Designing a nanobody against FlaF

The target is the flagellar biosynthesis regulator FlaF from Pseudomonadota: MEKETLTGRDLEASVLLKAAQKLFEARHRLASEKDVSALDEALRYNQRIWTLFQSELGEPTNPLPQPIKENLLALIGFIDRRTFALMSDPSPARIDVLIEINRNIASGLQARSGPVLAQETSG

The starting nanobody, numbered sequentially along the chain, is: QVQLQESGGGLVQAGGSLRLSCAGSGRTLGDLSLAWFRQAPGKEREFVSSILRGSSVTVYRDSVKGRFTIARDNAANAVYLQMNSLKPEDTAVYYCAALDYSVMRVYWGQGTQVTVSS

Predicted structure:
């Protein structure tokens, strides 16, 4: 079976899943060892991805319908609030929400019928 | 580093309004996500509102939606919290916070007291 060529949606999905993996590792260490050392790196990686997506949603040529852009920007705002909370008071439950968001968005991108989060991600 | 200084707190009657200001120094706030938190005596610090870096996207705690408005002013290097229809439950020390994603650090102000009398 031939390897599928990466597209903007496939690349976006892969980085979201990598961020979910980093968050899952950090969640595990926090829950089982009360160790916060991996959380900073996981959050930094996750916020870099979502900041890139925010920039792409703001591009004038982004073809997504305005209601979809608004919903995605609201989601980014929610992710930001969770990051503030985690930096102030780490909690496995708050990490779980971020993991779920990343996995759900990545799944939608891989369905190939879902909207593109960004017009051009030329990595 | 960024330093944050809150102002605009005070004593106000229930139903009244206050506008809190948070001035940044040491660097520009425009690239940072900004937030207001509050802490009442004997309670944990709680999220009030935030504004996402580089945008007008805002998030509010449910209990303040429709009454409070957060706004960024890049020219003044500041963030504001307009608080309307104040209730005694809103009495707290209000803190300004900035999140720098490049280093994942939260910077806190020293707080400003808001007291809402019945």
């Amino acid at each position: 079976m031939e390897k599928e060529t990466l597209t903007g949606r496939d690349l976006e999905a892969s980085v979201l899943l990598k961020a979910a993996q980093k968050l899952f590792e950090a969640r595990h260490r926090l829950a089982s060892e009360k160790d916060v050392s991996a959380l900073d790196e996981a959050l930094r990686y996750n916020q870099r991805i979502w900041t890139l997506f925010q920039s792409e949603l703001g591009e004038p040529t982004n073809p997504l319908p305005q209601p979809i852009k608004e919903n995605l920007l609201a989601l980014i705002g929610f992710i930001d609030r969770r990051t503030f909370a985690l930096m102030s008071d780490p909690s496995p439950a708050r990490i779980d929400v971020l993991i779920e968001i990343n996995r759900n968005i990545a799944s939608g991108l891989q369905a190939r019928s879902g909207p593109v989060l960004a017009q051009e991600t030329s990595g | 580093q960024v330093q944050l200084q809150e102002s605009g707190g005070g004593l106000v009657q229930a139903g009244g309004s206050l506008r809190l200001s948070c001035a940044g120094s040491g660097r520009t706030l425009g690239d940072l996500s900004l937030a207001w938190f509050r802490q009442a005596p004997g309670k944990e610090r709680e999220f009030v509102s935030s504004i996402l870096r580089g945008s007008s996207v805002t998030v509010y705690r449910d209990s303040v939606k429709g009454r409070f408005t957060i706004a960024r002013d890049n020219a003044a290097n500041a963030v504001y919290l307009q608080m309307n229809s104040l209730k005694p439950e809103d009495t707290a020390v209000y803190y300004c916070a900035a999140l720098d994603y490049s280093v994942m650090r939260v910077y806190w102000g020293q707080g400003t007291q808001v007291t809402v009398s019945s």

All structures here are computed, and the effect of each substitution is inferred from those predictions rather than measured.

We begin with serine in place of the binder's Thr28, leucine in place of Tyr101 and glutamate in place of Arg105. Thr28 has no lasting contact, and Arg105 grazes the target's Met87. Tyr101, in CDR3, rests against the target's Gln47 and Thr83 and hydrogen-bonds to its Asp80. This design is expected to be a weaker binder than the start, and it has no reliable pose. Losing the tyrosine's contacts may matter, but so may reversing the charge at 105.

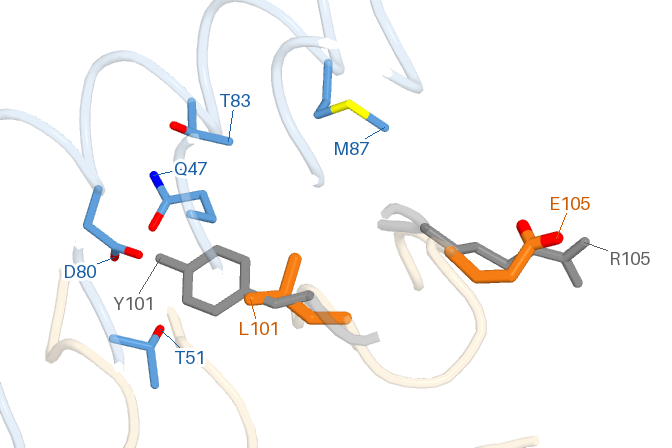
Leucine for Tyr101 and glutamate for Arg105, overlaid on the earlier pose near the target's Gln47, Asp80, Thr83 and Met87, with old side chains gray, new ones orange and target residues blue. Each close-up shows one of several predicted models, with close polar atoms joined by dashes; some don't hold up in repeat predictions, and the text doesn't count them.

Returning to the start, we put glutamine in place of Leu34, threonine in place of Ser55 and methionine in place of Ser102. The old residues only brush the target's Phe84, Gln54 and Arg44, respectively. The result is expected to be a stronger binder and becomes the running best. Met102 now also skims the target's Arg48, while the binder's Tyr101 gains contact with Thr51 and loses its bond to Asp80. These shifts do not clearly explain the gain.

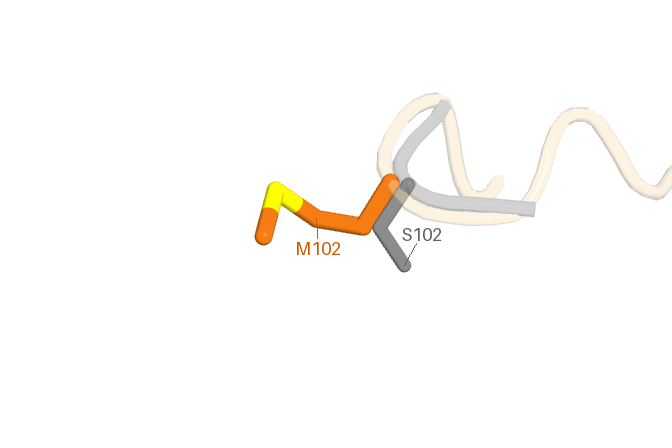
Methionine for Ser102, with no target residue close enough to be drawn.

Next come asparagine in place of Ser50, in CDR2, and asparagine in place of Tyr101. The serine lightly touches the target's Gly77, and the tyrosine lies against its Gln47, Arg48 and Thr51. We now expect a much stronger binder, and this becomes the running best. Asn50 hydrogen-bonds to the Gly77 backbone and leans on the target's Arg81, while Asn101 hydrogen-bonds to Gln47 and Thr51. Small amides seem well suited to these polar partners, though this design cannot divide the credit.

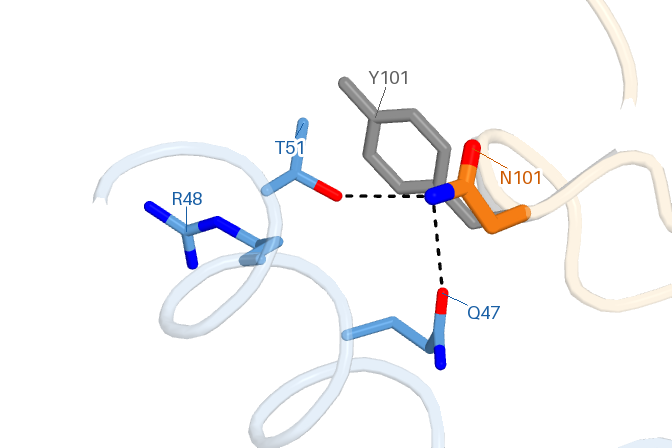
Asparagine for Tyr101, beside the target's Gln47, Arg48 and Thr51.

Now take serine in place of Asn50 and phenylalanine in place of Asn101, changing the residues that bond to the target's Gly77, Gln47 and Thr51. A much weaker binder is expected, with no dependable pose. Phenylalanine's ring cannot replace the amide's hydrogen bonds, although the serine could also contribute.

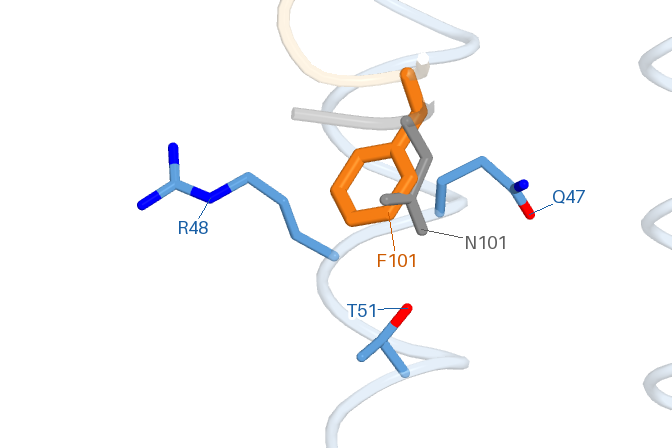
Phenylalanine for Asn101, near the target's Gln47, Arg48 and Thr51.

Another design has asparagine in place of Arg53 and threonine in place of Val106. In the running best, CDR2's Arg53 hydrogen-bonds to the target's Thr51, bonds to Gln54 through a backbone contact and forms a salt bridge with Asp80. CDR3's Val106 sits against the target's Phe84 and Met87. This is expected to be a far weaker binder, and its placement is uncertain. Either the lost charge or the new hydroxyl beside a greasy patch could be responsible.

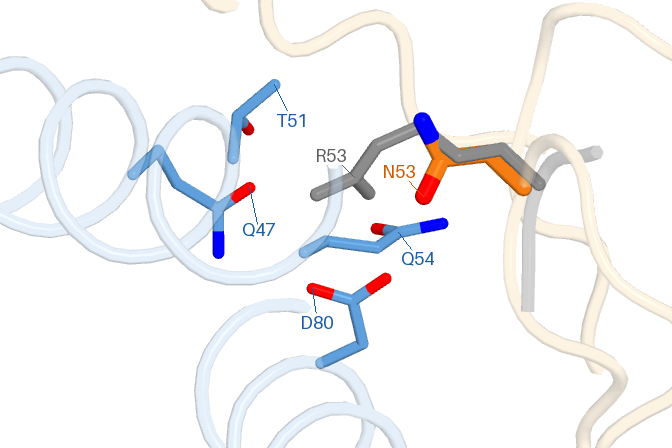
Asparagine for Arg53, overlaid on the earlier pose with the target's Gln47, Thr51, Gln54 and Asp80.

We then try arginine in place of both Ser33 and Leu52. Ser33, in CDR1, hydrogen-bonds to the target's Asp80 and touches Phe84, while Leu52, in CDR2, lies against its Gln54 and Ile76. The prediction is for a much weaker binder, without a settled pose. Arginine may be too long for the serine's space, or too polar for the leucine's.

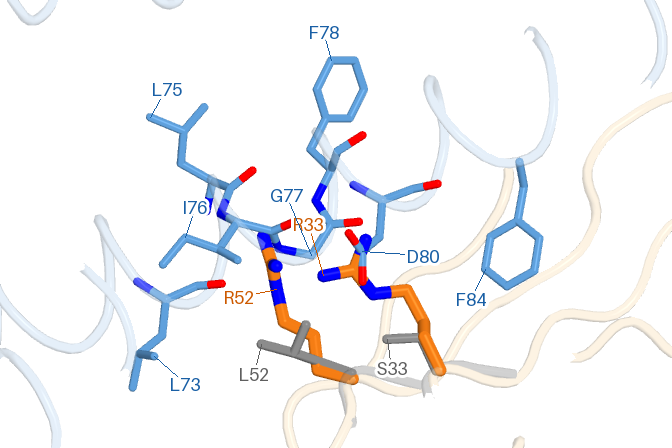
Arginines for Ser33 and Leu52, overlaid on the earlier pose near the target's Ile76, Gly77, Asp80 and Phe84.

Consider phenylalanine in place of Ala98, a CDR3 residue that just reaches the target's Phe84. This substitution alone is expected to make a far weaker binder, and no trustworthy pose emerges. The ring probably lacks room, either at the interface or within the nanobody.

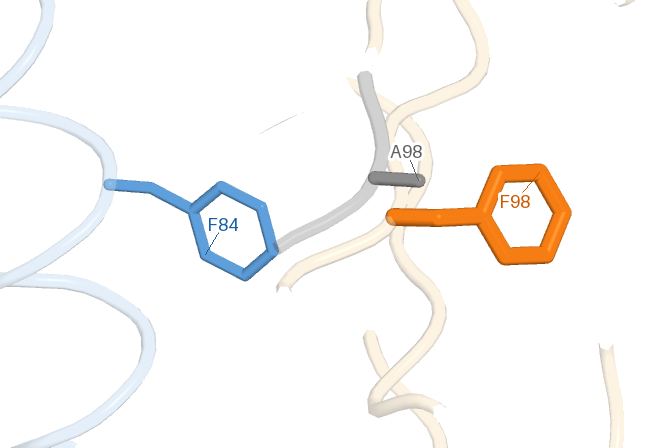
Phenylalanine for Ala98, with the target's Phe84.

Further along CDR3, we put leucine in place of Arg105, which has no persistent target contact in the running best. The design is expected to be a much weaker binder and cannot be placed with confidence. Contacts do not explain this; the arginine may help shape the loop.

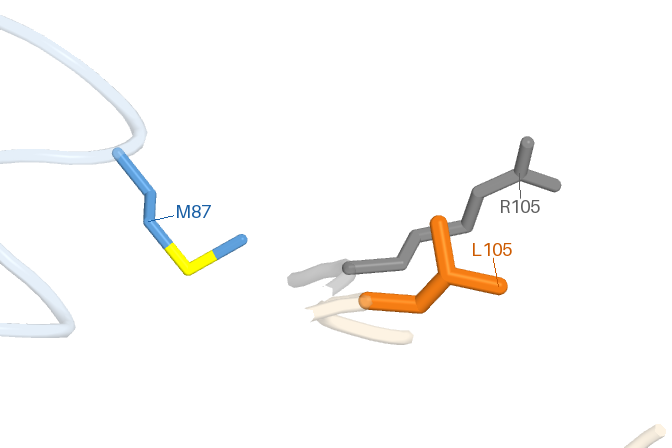
Leucine for Arg105, with the target's Met87.

Here is serine in place of Asn50 on its own, at the position that bonds to the target's Gly77 and touches Arg81. We expect about an equally strong binder, and the running best stays. Serine only grazes Gly77, and the binder's Phe37 loses contact with the target's Ala85. The backbone bond therefore seems dispensable, which points to position 101 as the main cause in both earlier designs that changed 50 and 101 together.

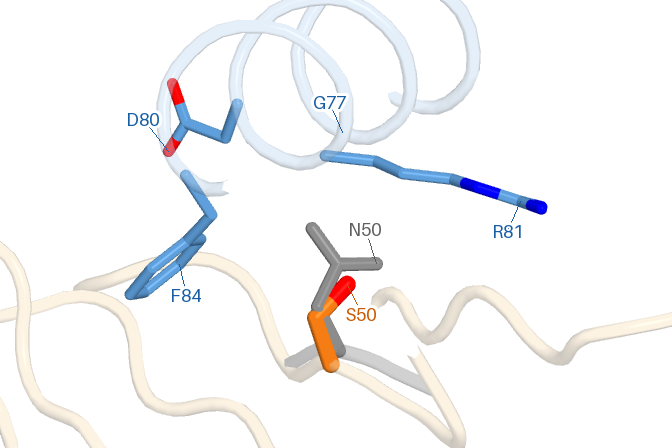
Serine for Asn50, among the target's Gly77, Asp80, Arg81 and Phe84.

Now we pair leucine in place of Asn101, the partner of the target's Gln47 and Thr51, with lysine in place of Arg105, which has no regular partner. A far weaker binder is expected, with an unresolved pose. Lysine keeps the charge while leucine gives up the hydrogen bonds, making leucine the likelier cause without clearing lysine.

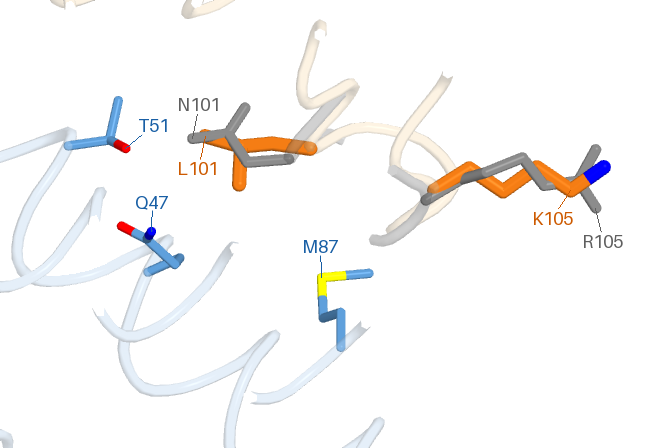
Leucine for Asn101 and lysine for Arg105, with the target's Gln47, Thr51 and Met87.

Back in CDR2, we try tyrosine in place of Arg53, which engages the target's Thr51, Gln54 and Asp80. This design is expected to be a much weaker binder and finds no reliable pose. With the position isolated, we can infer that arginine's charge and flexible reach matter, since tyrosine cannot form the salt bridge.

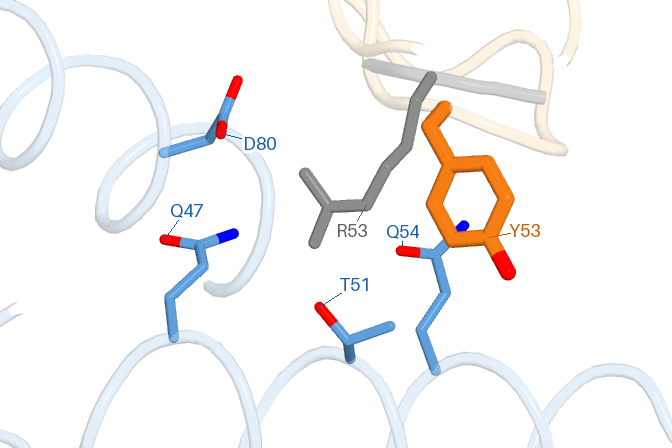
Tyrosine for Arg53, near the target's Gln47, Thr51, Gln54 and Asp80.

The following design has threonine in place of Ala98, at the edge of the target's Phe84, and tyrosine in place of Asn101, which bonds to its Gln47 and Thr51. It is expected to be a far weaker binder. Thr98 still only brushes Phe84. Tyr101 touches Gln47 and bonds to Asp80, but both asparagine bonds are gone, and the binder's Phe37, Ala97 and Trp108 lose contact with the target's Ala85, Phe84 and Ser88, respectively. The larger side chains may shift how the nanobody sits, though neither is tested alone here.

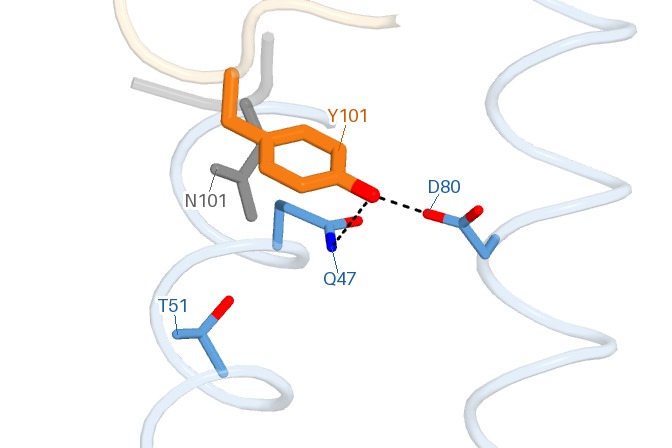
Tyrosine for Asn101, with the target's Gln47, Thr51 and Asp80.

Then come arginine in place of Ser33, aspartate in place of Asn50 and isoleucine in place of Val59. Ser33 meets the target's Asp80 and Phe84, Asn50 its Gly77 and Arg81, and Val59 its Gly77. We expect a much weaker binder, with no clear pose. Crowding at 33 is plausible, as is repulsion between the new aspartate and the target's Asp80, but we cannot separate the substitutions.

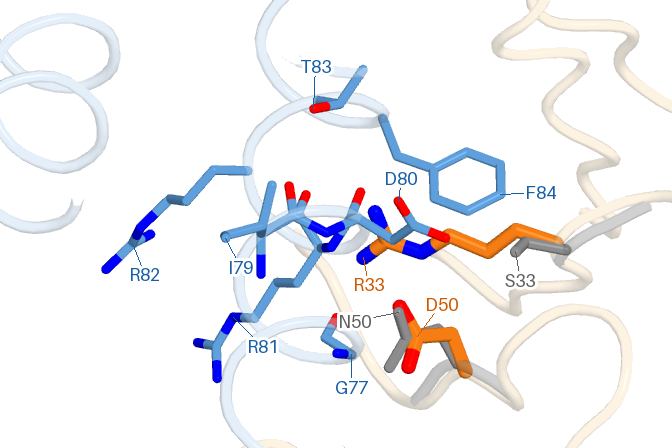
Arginine for Ser33 and aspartate for Asn50, overlaid on the earlier pose near the target's Gly77, Asp80, Arg81 and Phe84.

We also try glutamate in place of Gln34, histidine in place of Asn50 and phenylalanine in place of Arg53. Gln34 skims the target's Phe84, Asn50 contacts its Gly77 and Arg81, and Arg53 engages its Thr51, Gln54 and Asp80. Together they are expected to give a far weaker binder, whose pose is in doubt. Losing Arg53 could suffice, given the tyrosine result, so we learn little about the other two.

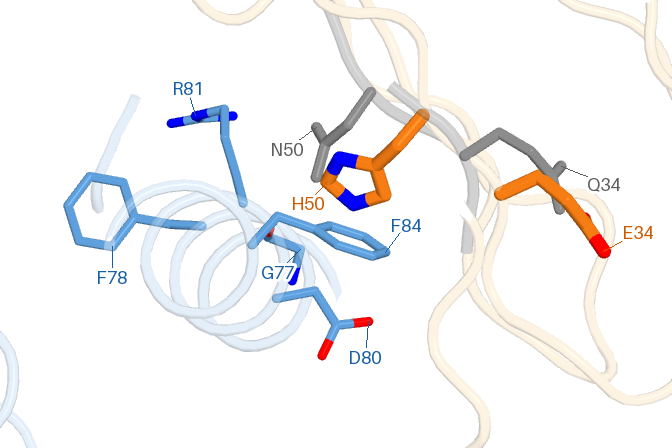
Histidine for Asn50 and glutamate for Gln34, with the target's Gly77, Asp80, Arg81 and Phe84.

Next is serine in place of Asn50 with leucine in place of Asn101, again changing the partners of the target's Gly77, Gln47 and Thr51. This is expected to be a much weaker binder, with no firm placement. Because the serine alone makes little difference, leucine is the probable cause. It is close to asparagine in size, suggesting that position 101 needs the polar amide as well as a compact shape.

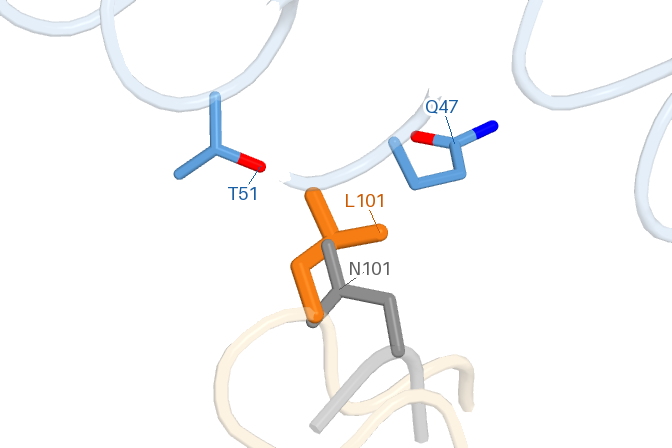
Leucine for Asn101, beside the target's Gln47 and Thr51.

Now consider leucine in place of Val106, which rests on the target's Phe84 and Met87. The design is expected to be a stronger binder and becomes the running best. Leu106 keeps both contacts and reaches the target's Ser88. The binder's Leu99 gains contact with Met87, although Phe37 loses Ala85. The extra carbon probably covers this hydrophobic patch more fully.

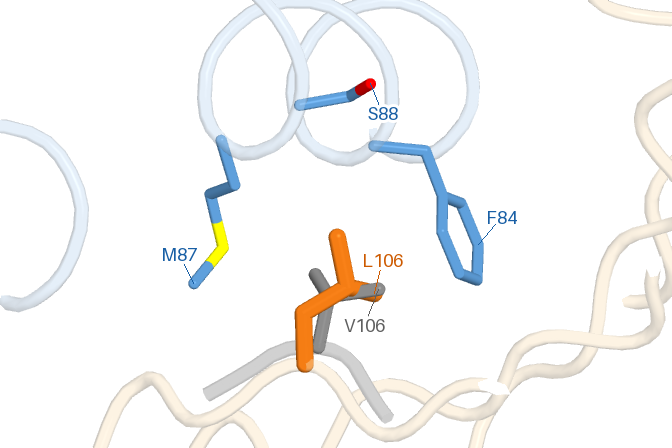
Leucine for Val106, with the target's Phe84, Met87 and Ser88.

On that background, we put tyrosine in place of Ser33, which bonds to the target's Asp80 and touches Phe84. A far weaker binder is expected, without a credible pose. Tyrosine also offers a hydroxyl, so the trouble is probably its size, in keeping with both designs carrying arginine here.

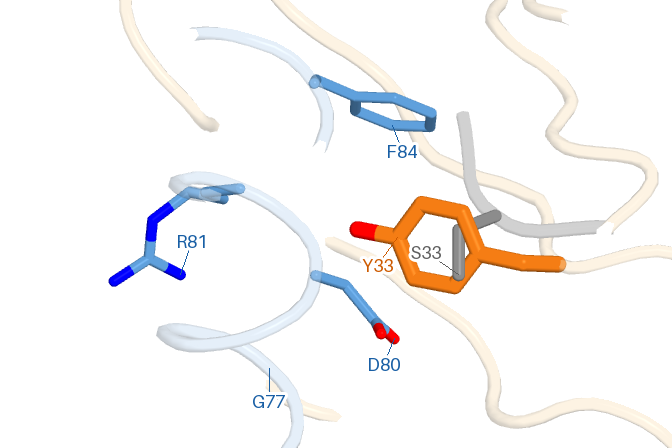
Tyrosine for Ser33, near the target's Gly77, Asp80, Arg81 and Phe84.

The best design overall carries Gln34, Asn50, Thr55, Asn101, Met102 and Leu106. It has a confidently predicted interface and is expected to be a much stronger binder than the start.

Its sequence is: QVQLQESGGGLVQAGGSLRLSCAGSGRTLGDLSQAWFRQAPGKEREFVSNILRGTSVTVYRDSVKGRFTIARDNAANAVYLQMNSLKPEDTAVYYCAALDNMVMRLYWGQGTQVTVSS

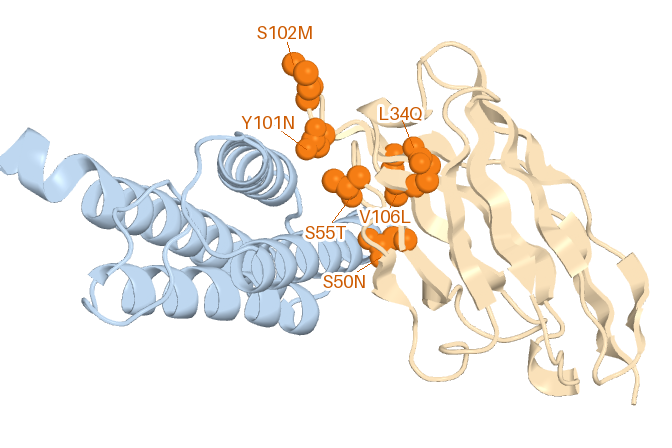
The whole final complex, with the target pale blue, the binder pale orange and side chains that differ from the start as orange spheres.

So what does FlaF want? The predictions favor precise polar partners beside a well-covered hydrophobic patch on its helices. The binder's Asn101 supplies a compact amide for the target's Gln47 and Thr51, Arg53 a long, positive side chain for its Asp80, Thr51 and Gln54, and Ser33 a small hydroxyl for Asp80. Around the target's Phe84 and Met87, they favor aliphatic side chains such as the binder's Leu99, Met104 and Leu106, with leucine preferred to valine at 106. Position 50 accepts asparagine or serine. The predictions argue against bulk at the binder's positions 33 and 98, hydrophobic or aromatic residues at 101, and giving up Arg53. They also favor keeping Arg105, even though it makes no steady contact with the target.